# Mutants of a nanobody designed against ChsH2

The target is the ChsH2 C-terminal OB-fold domain-containing protein of *Steroidobacter denitrificans*.

Target sequence: MKRRHIAPDLFEETSAGPRLVGGRNKTDGRVVFPLPGGSERELYERMLLGSKGTLWGWTVQRFRPGSPPYAGAGKDDFRPFVVGFLSIPDEVIVEGYIEAEPDTLRVGQPMELTTRVFSTNADGTEVTIYAFRPTI

Starting nanobody (both chains are numbered sequentially): QVQLVESGGGLVQAGGSLRLSCAASGSISGNYFEGWYRQAPGKQRELVATIFSNGNTFYADSVKGRFTISRDNAKNTVYLQMNSLKPEDTAVYYCRHTEIEDFRFTTYWGQGTQVTVSS

In silico complex, binder last:
């Protein structure tokens, strides 16, 4: 079974689970996500970010078909989804999708990185995304 | 493409107020969120306030109760009302506009506006 990430070099599978790919500025030590490309790439050292943090803020999106995550399967079955920010200690605040019931969320809630299959291409290739979920 | 222009920075005495503006132009999608970041010399860039397209707002603890983010949809402009300013609020303030498409985030930044709070 073939798998591809929704975008190149956003996250990497490790033996201990998935990790986000960020950058540390070589001059001032600033941590960023995602790792910049193009002319700015050489200013940063590639680094794997922490996989746990706290919920900084979020919103519930209630969309019609053609929006993530319903782009291929969301005909008559709209589901709200959650987008928000995870604060990774001593690193960076990262935007991402949140896999949780929105009414249970609180600022400062412990969260962890996860991945999931977003869609399957016509050739059977699964496309994966990163997301955040509450730590149980 | 989205272009962002910040304005409203300047020098102000502690306890004073400033209002920053961030005007967005270009092709703006319907699924986005915006925020203000700040960076003092030698410090990490800090998320100060964010506003989602549905109007929900969140703030860093250091500015709660003093700063208010808002948006004028007709002008595609985001504001940061900064009250009770402290010398520690001195920084370059950056506007950020983030668009969401197919589980991807595309971010646009302004060039920044300096805020200096004297004691």
């Amino acid at each position: 079974m073939k798998r591809r990430h929704i975008a190149p070099d956003l996250f990497e599978e490790t033996s201990a689970g998935p990790r986000l790919v960020g950058g540390r500025n070589k001059t001032d030590g600033r941590v960023v996500f995602p790792l910049p490309g193009g002319s700015e790439r050489e200013l940063y050292e590639r680094m794997l970010l922490g996989s746990k943090g706290t919920l900084w803020g979020w919103t519930v999106q209630r969309f019609r078909p053609g929006s993530p995550p319903y782009a291929g399967a969301g005909k008559d079955d709209f589901r709200p989804f959650v987008v928000g920010f995870l604060s990774i200690p001593d690193e960076v605040i990262v935007e991402g999708y949140i896999e949780a019931e929105p009414d249970t969320l609180r600022v400062g809630q412990p969260m962890e990185l996860t991945t999931r299959v977003f869609s399957t291409n016509a050739d059977g290739t699964e496309v994966t995304i990163y997301a955040f979920r509450p730590t149980i | 493409q989205v272009q962002l222009v910040e304005s409203g920075g300047g020098l102000v005495q502690a306890g004073g107020s400033l209002r920053l503006s961030c005007a967005a132009s270009g092709s703006i999608s319907g699924n986005y969120f915006e925020g203000w970041y700040r960076q003092a010399p030698g410090k990490q860039r800090e998320l100060v306030a964010t506003i989602f397209s549905n109007g929900n707002t969140f703030y860093a603890d250091s500015v709660k109760g003093r700063f208010t983010i808002s948006r004028d949809n007709a002008k595609n402009t985001v504001y940061l009302q900064m009250n009770s300013l402290k010398p520690e609020d001195t920084a370059v303030y950056y506007c950020r506009h983030t668009e969401i498409e197919d589980f991807r985030f595309t971010t646009y930044w302004g060039q920044g506006t300096q805020v200096t709070v004297s004691s």

All structures, and all judgments of whether binding rises, falls or holds, come from computation rather than measurement.

## 1. F58W/D102Y

Set against the starting design, the first incumbent, F58W/D102Y is predicted to bind far more weakly. The binder's Phe58, in CDR2, rests on target Trp56, Gly57, Trp58 and Val107, while its Asp102, in CDR3, only grazes target Ile6. The bulkier mutant yields no reliable model of the complex, and neither mutation can be singled out.

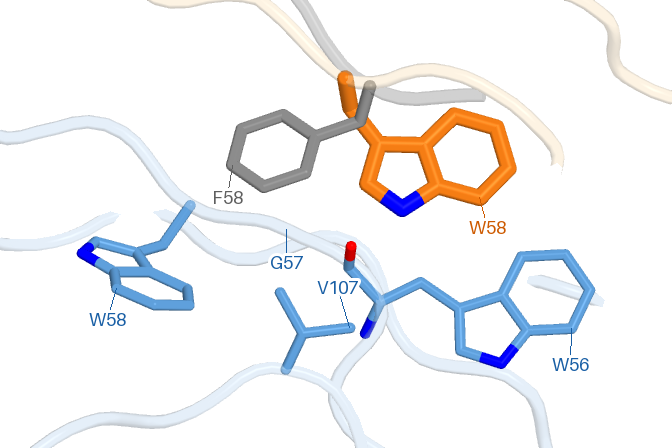
F58W beside target Trp56, Gly57, Trp58 and Val107, with the old side chain gray, the new one orange and target residues blue. Here and below, any dashes link polar atoms that lie close in one sampled model; the text goes by what most predictions agree on, which may be fewer bonds.

## 2. F103W

With F103W in CDR3, the target is expected to find an essentially unchanged partner. Like phenylalanine, tryptophan lies against target Tyr97, Phe118 and Ile129. Hydrogen bonds appear from its backbone to target Tyr97 and from binder Ser53 to target Gln61, without evident benefit. Phe103 stays.

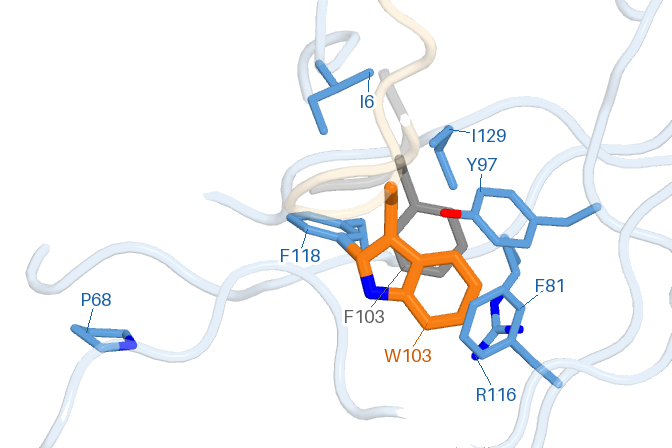
F103W with target Tyr97, Phe118 and Ile129.

## 3. N31G/F58V/F103Y

The computed outcome of N31G/F58V/F103Y is a large loss of binding. The mutations remove the CDR1 side chain that hydrogen-bonds to target Gln61, shrink the one over target Trp56, and add a hydroxyl to the ring at target Tyr97. Without a credible docked structure, their effects cannot be separated.

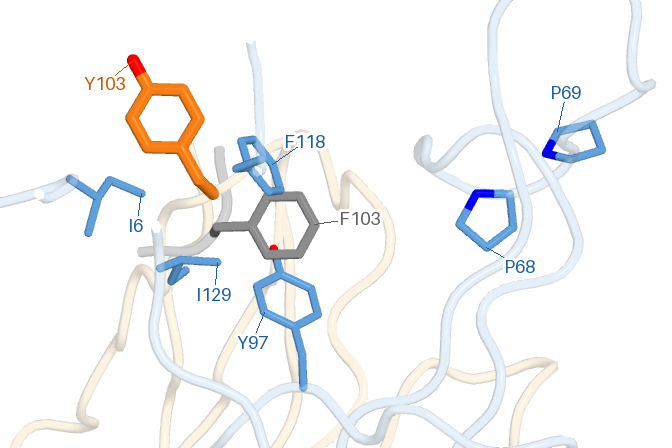
F103Y near target Tyr97, Phe118 and Ile129.

## 4. F52Y/Y59W

Built from the incumbent, F52Y/Y59W is modelled as much the weaker binder. In CDR2, Tyr52 keeps phenylalanine's contacts with target Trp58, Thr59 and Phe85 and adds Val83, while binder residue 59 merely brushes target Trp56 before and after. Burying a hydroxyl may be costly, but the contacts do not explain the loss.

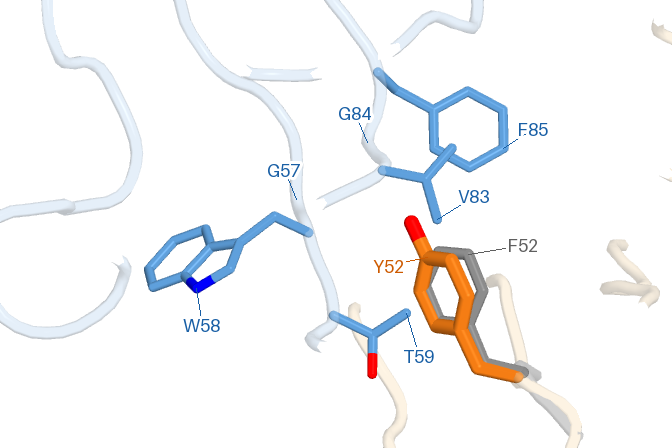
F52Y among target Trp58, Thr59, Val83 and Phe85.

## 5. F103D/R104K

Compared with the incumbent, F103D/R104K has far inferior predicted binding. No dependable pose emerges. Aspartate would bring a charge to the largely nonpolar patch of target Tyr97, Phe118 and Ile129, a plausible penalty, although the binder also gives up the arginine that leans on target Ile6.

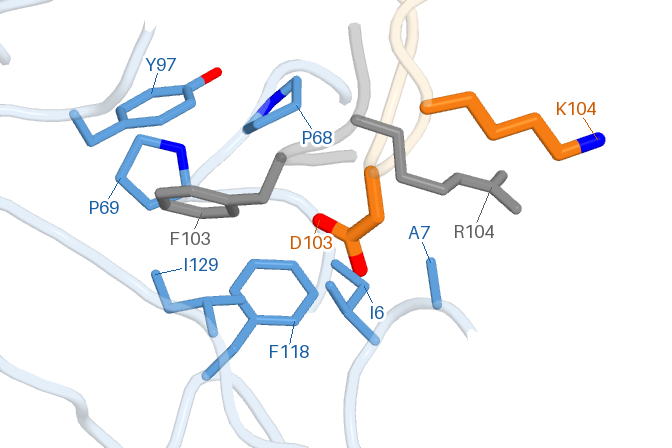
F103D/R104K laid onto the earlier design's pose, near target Ile6, Tyr97, Phe118 and Ile129.

## 6. N56D/T98V

N56D/T98V is expected to give the target a tighter partner. In CDR2, Asn56 hardly reaches target Trp58 and Thr59, whereas Asp56 sits against Thr59 and hydrogen-bonds to it. In CDR3, Thr98 skims target Glu95, and Val98 makes no persistent contact. The new bond is a plausible cause, though valine could act within the binder. This mutant becomes the incumbent.

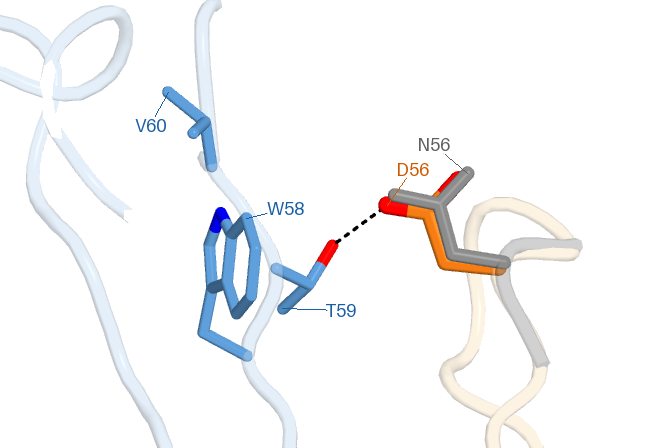
N56D with target Trp58, Thr59 and Val60.

## 7. F58L

The predicted result of F58L is a loss of binding. Leucine still covers target Trp56, Gly57 and Trp58, but trades Val107 for Phe85. Binder Phe52 shifts from target Trp58 to Val83, Thr50 leaves target Trp56, and Ile100 leaves target Val83. Leucine's particular shape seems to unsettle the surrounding packing, and it is discarded.

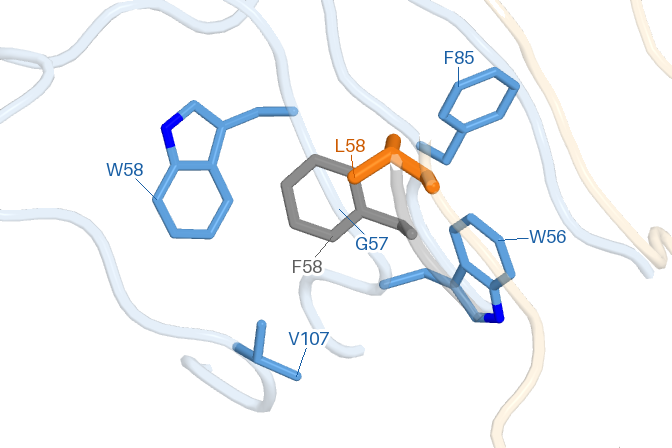
F58L with target Trp56, Gly57, Trp58, Phe85 and Val107.

## 8. S29P/D102E/F105I

Derived from the incumbent, S29P/D102E/F105I is computed to be a much weaker binder. Binder Ser29 and Asp102 are marginal, just reaching target Ser67 and Ile6 respectively, but Phe105 in CDR3 spans target Val83, Glu95, Gly96 and Tyr97. Losing that ring is the natural suspect, although no trustworthy complex is obtained and proline could also distort CDR1.

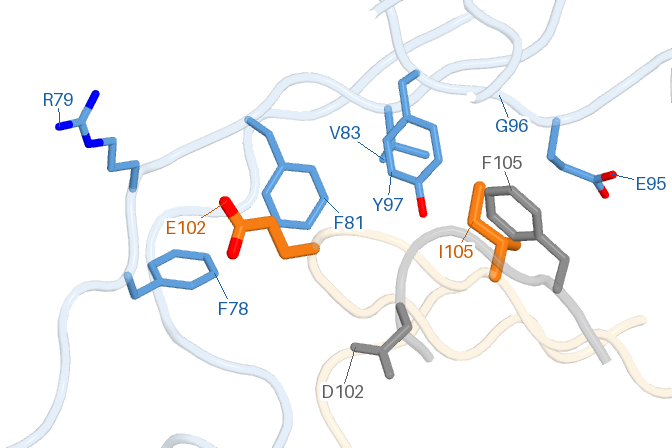
F105I and D102E near target Phe81, Val83, Glu95, Gly96 and Tyr97.

## 9. F103S

Against the incumbent, F103S shows inferior predicted binding. Serine touches target Ile6 and Ile129 but abandons Tyr97 and Phe118. It probably suffers from surrendering the ring's packing without a hydrogen bond to Tyr97 in exchange, and the incumbent stands.

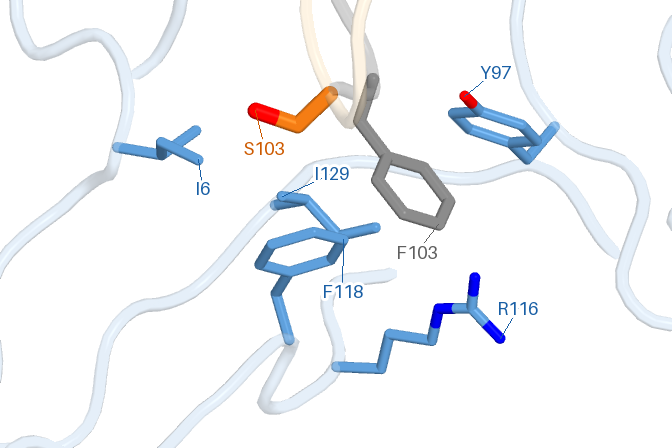
F103S with target Ile6, Tyr97, Phe118 and Ile129.

## 10. F58H

If F58H is introduced, the target should find an equivalent partner, according to the model. Histidine keeps a flat ring on target Trp56, Gly57 and Trp58, loses Val107, and hydrogen-bonds to the backbone of target Trp58. The polar gain may offset the nonpolar loss. The incumbent keeps Phe58.

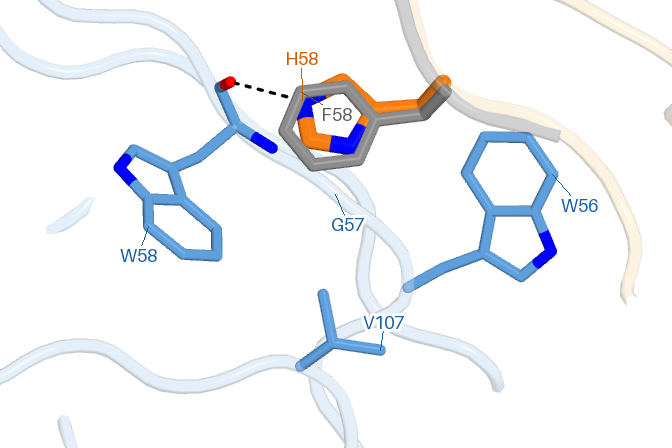
F58H with target Trp56, Gly57, Trp58 and Val107.

## 11. N31I

The modelled outcome of N31I is a gain in binding. In the incumbent, Asn31 of CDR1 has only a slight contact with target Gln61. Isoleucine nestles among target Gln61, Pro65, Tyr70, Phe78 and Phe81, a mostly nonpolar pocket that presumably suits a hydrocarbon better than an amide.

Binder Gly30 also gains a main-chain hydrogen bond with target Pro69, while Ile100 reaches target Phe81 and Glu101 meets target Gly72. N31I is carried forward.

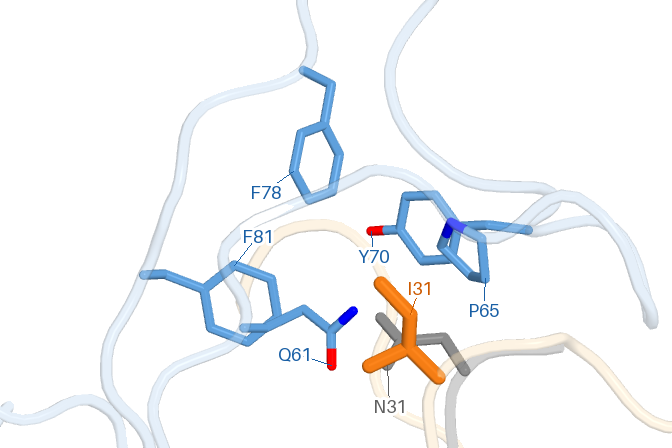
N31I among target Gln61, Pro65, Tyr70, Phe78 and Phe81.

## 12. R96L

Made from the incumbent, R96L is predicted to be by far the weaker binder. Arg96 in CDR3 forms a salt bridge with target Glu95, which leucine cannot replace, and the mutant has no convincing pose. The target's carboxylate apparently needs a countercharge amid the binder's nonpolar side chains.

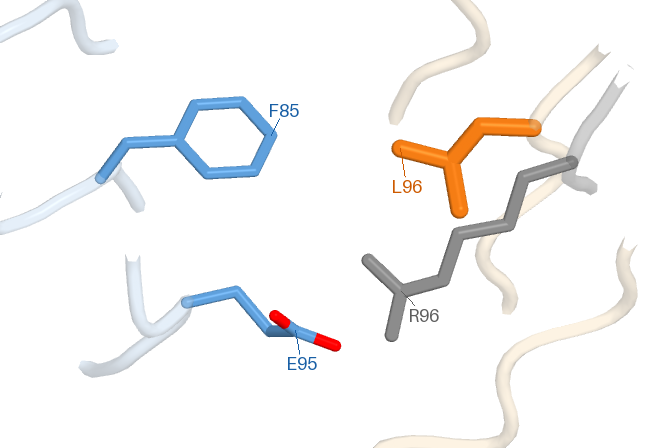
R96L near target Phe85 and Glu95.

## 13. F33I/F58I/F103G

Set beside the incumbent, F33I/F58I/F103G has superior computed binding. Ile33 in CDR1 retains the contacts with target Phe85 and Glu95, and Ile58 those with target Trp56, Gly57 and Trp58, though not Val107. Gly103 sheds the ring's packing against target Tyr97, Arg116, Phe118 and Ile129 but preserves the incumbent's backbone hydrogen bond to Tyr97.

Binder Ser29 now bonds to the backbone of target Ala71, Tyr37 meets target Ile93, and Val98 meets target Glu95. Binder Gln44 and Ile100 lose their packing with target Arg30 and Tyr97, respectively. Smaller side chains may let the binder seat better, but no single mutation can be credited. All three enter the incumbent.

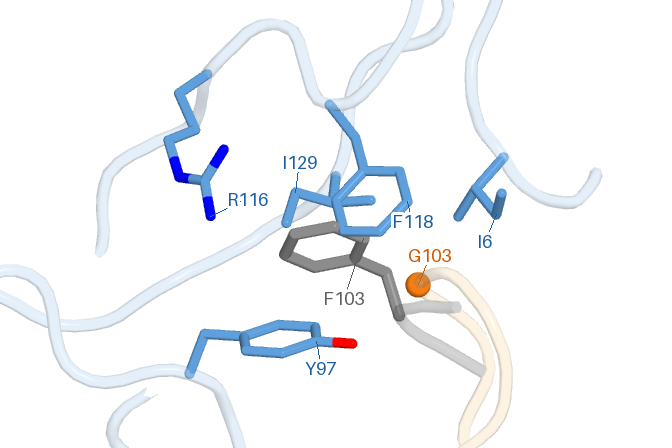
F103G with target Tyr97, Arg116, Phe118 and Ile129.

## 14. F105N

With F105N, the target is predicted to find a much looser partner. Asparagine hydrogen-bonds to target Tyr130 and the backbone of Glu95, but forfeits the ring's packing across Val83, Glu95, Gly96 and Tyr97. Despite some new contacts elsewhere, CDR1 also loses its hold on target Pro65, Pro69 and Ala71. Polar bonds seem a poor substitute for this broad aromatic contact.

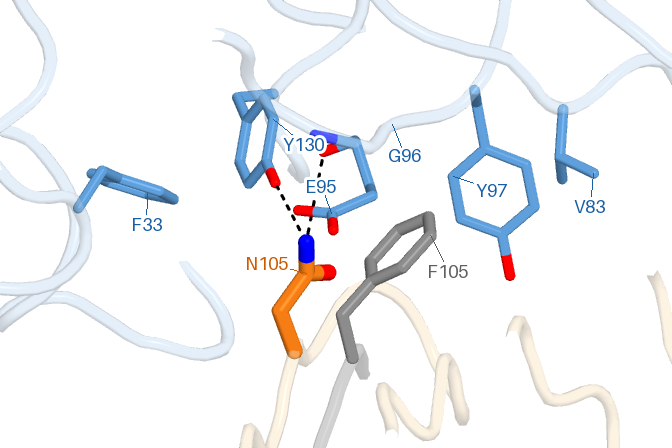
F105N with target Val83, Glu95, Gly96, Tyr97 and Tyr130.

## 15. T50S/R104K

The expected outcome of T50S/R104K is no real change in binding. In CDR2, Ser50 keeps threonine's contact with target Phe85 but loses Trp56. Lys104 drops arginine's packing and hydrogen bond with target Ile6, while binder Arg45 comes against target Arg30. The lost contacts appear dispensable here, but the incumbent is retained.

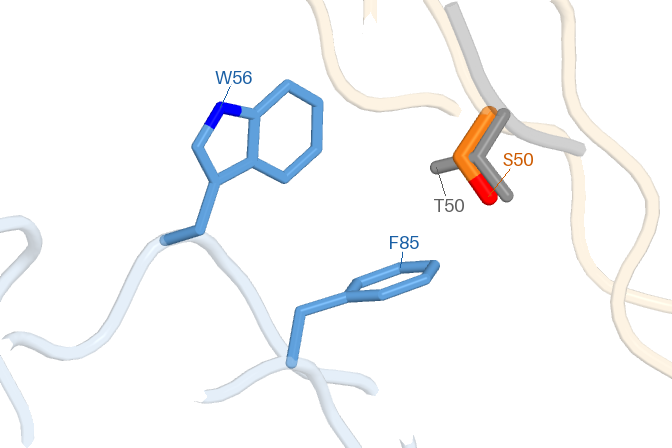
T50S beside target Trp56 and Phe85.

## 16. G30L/G103S

Constructed from the incumbent, G30L/G103S is modelled as the weaker binder. Leu30 touches target Pro65 and Ser103 touches target Tyr97 and Phe118, but the glycines' backbone hydrogen bonds to target Pro69 and Tyr97 disappear. Binder Ile31 also leaves target Tyr70 and Phe78, and Ser29 releases target Ala71. Either added side chain may hinder a close backbone approach.

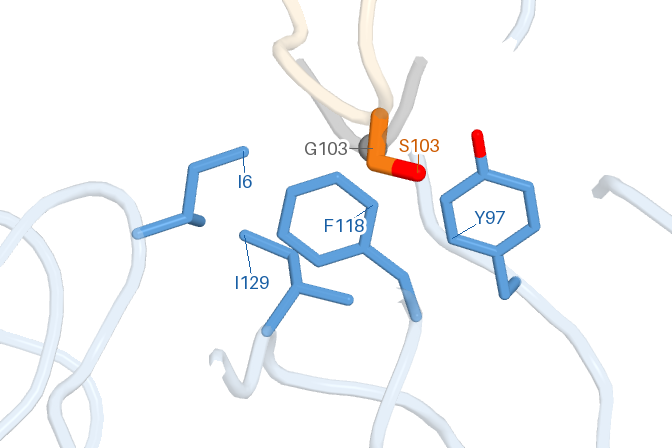
G103S with target Ile6, Tyr97, Phe118 and Ile129.

## 17. I28V/T50W/F52L

Relative to the incumbent, the predicted binding of I28V/T50W/F52L is far inferior. Binder Ile28 scarcely meets target Pro68 and Pro69, whereas Thr50 and Phe52 both bear on target Phe85. Tryptophan may crowd that site, and leucine may cover it less well, but no well-supported structure is available to decide.

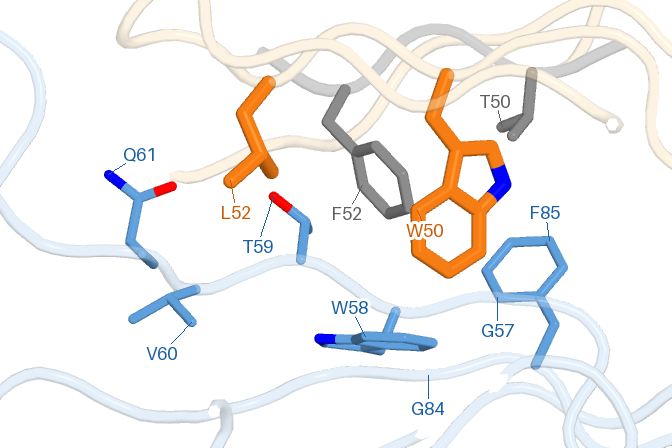
T50W and F52L near target Trp58, Thr59 and Phe85.

## 18. T50N

T50N is expected to leave the target with a looser partner. Asparagine keeps target Phe85 and loses Trp56, as the tolerated serine did, so that loss is an insufficient explanation. Binder Phe52, Tyr37 and Ser29 also part from target Trp58, Ile93 and Ala71, respectively, suggesting that the larger amide disturbs the binder's seating. Thr50 remains.

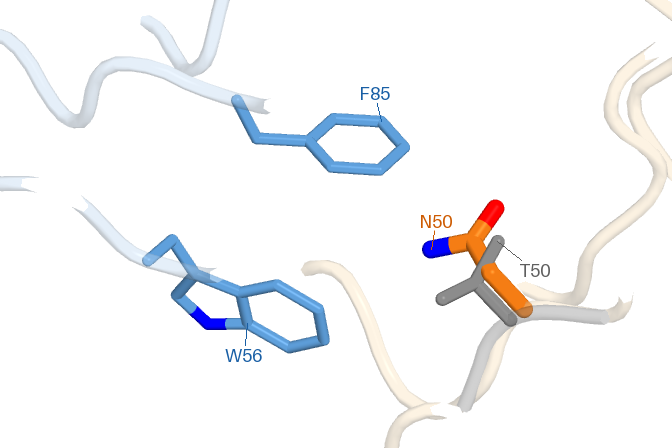
T50N beside target Trp56 and Phe85.

## The final design and what the target favors

The best design is mutant 13, carrying N31I/F33I/N56D/F58I/T98V/F103G. Its interface is confidently modelled, and it is predicted to bind far better than the starting nanobody.

Final sequence: QVQLVESGGGLVQAGGSLRLSCAASGSISGIYIEGWYRQAPGKQRELVATIFSNGDTIYADSVKGRFTISRDNAKNTVYLQMNSLKPEDTAVYYCRHVEIEDGRFTTYWGQGTQVTVSS

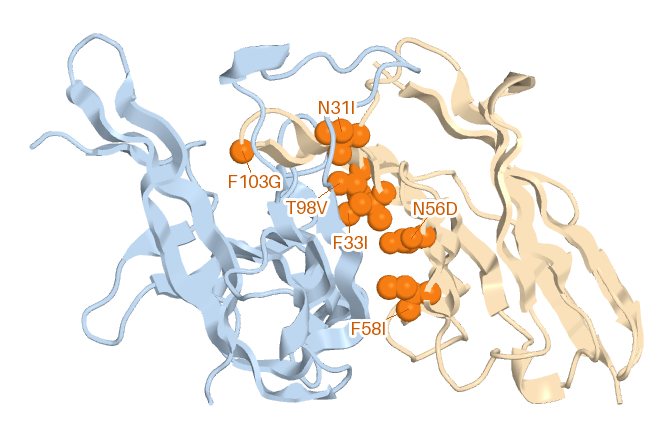
The final complex, with the target pale blue, the binder pale orange and side chains that differ from the start as orange spheres.

The predictions favor nonpolar cover across the target's strands, with well-placed polar partners. The clearest preferences, each supported by a single mutation, are for binder Phe105 across target Val83 and Glu95 to Tyr97, Arg96 opposite target Glu95, and a hydrophobic Ile31 in the pocket lined by target Pro65, Tyr70, Phe78 and Phe81.

Around target Trp56, Trp58 and Phe85, the favored binder has Ile33, Leu47, Phe52 and a small residue, threonine or serine, at 50. Shape seems to matter at binder position 58, where phenylalanine, histidine and, in combination, isoleucine are accommodated. Binder Asp56, supported only together with Val98, supplies a hydrogen bond to target Thr59.

Glycines at binder positions 30 and 103 accompany backbone bonds to target Pro69 and Tyr97, although an aromatic ring also serves at 103. The predictions argue against leucine at 58 or 96, asparagine at 50 or 105, and serine at 103, and against trading broad nonpolar contact for hydrogen bonds alone.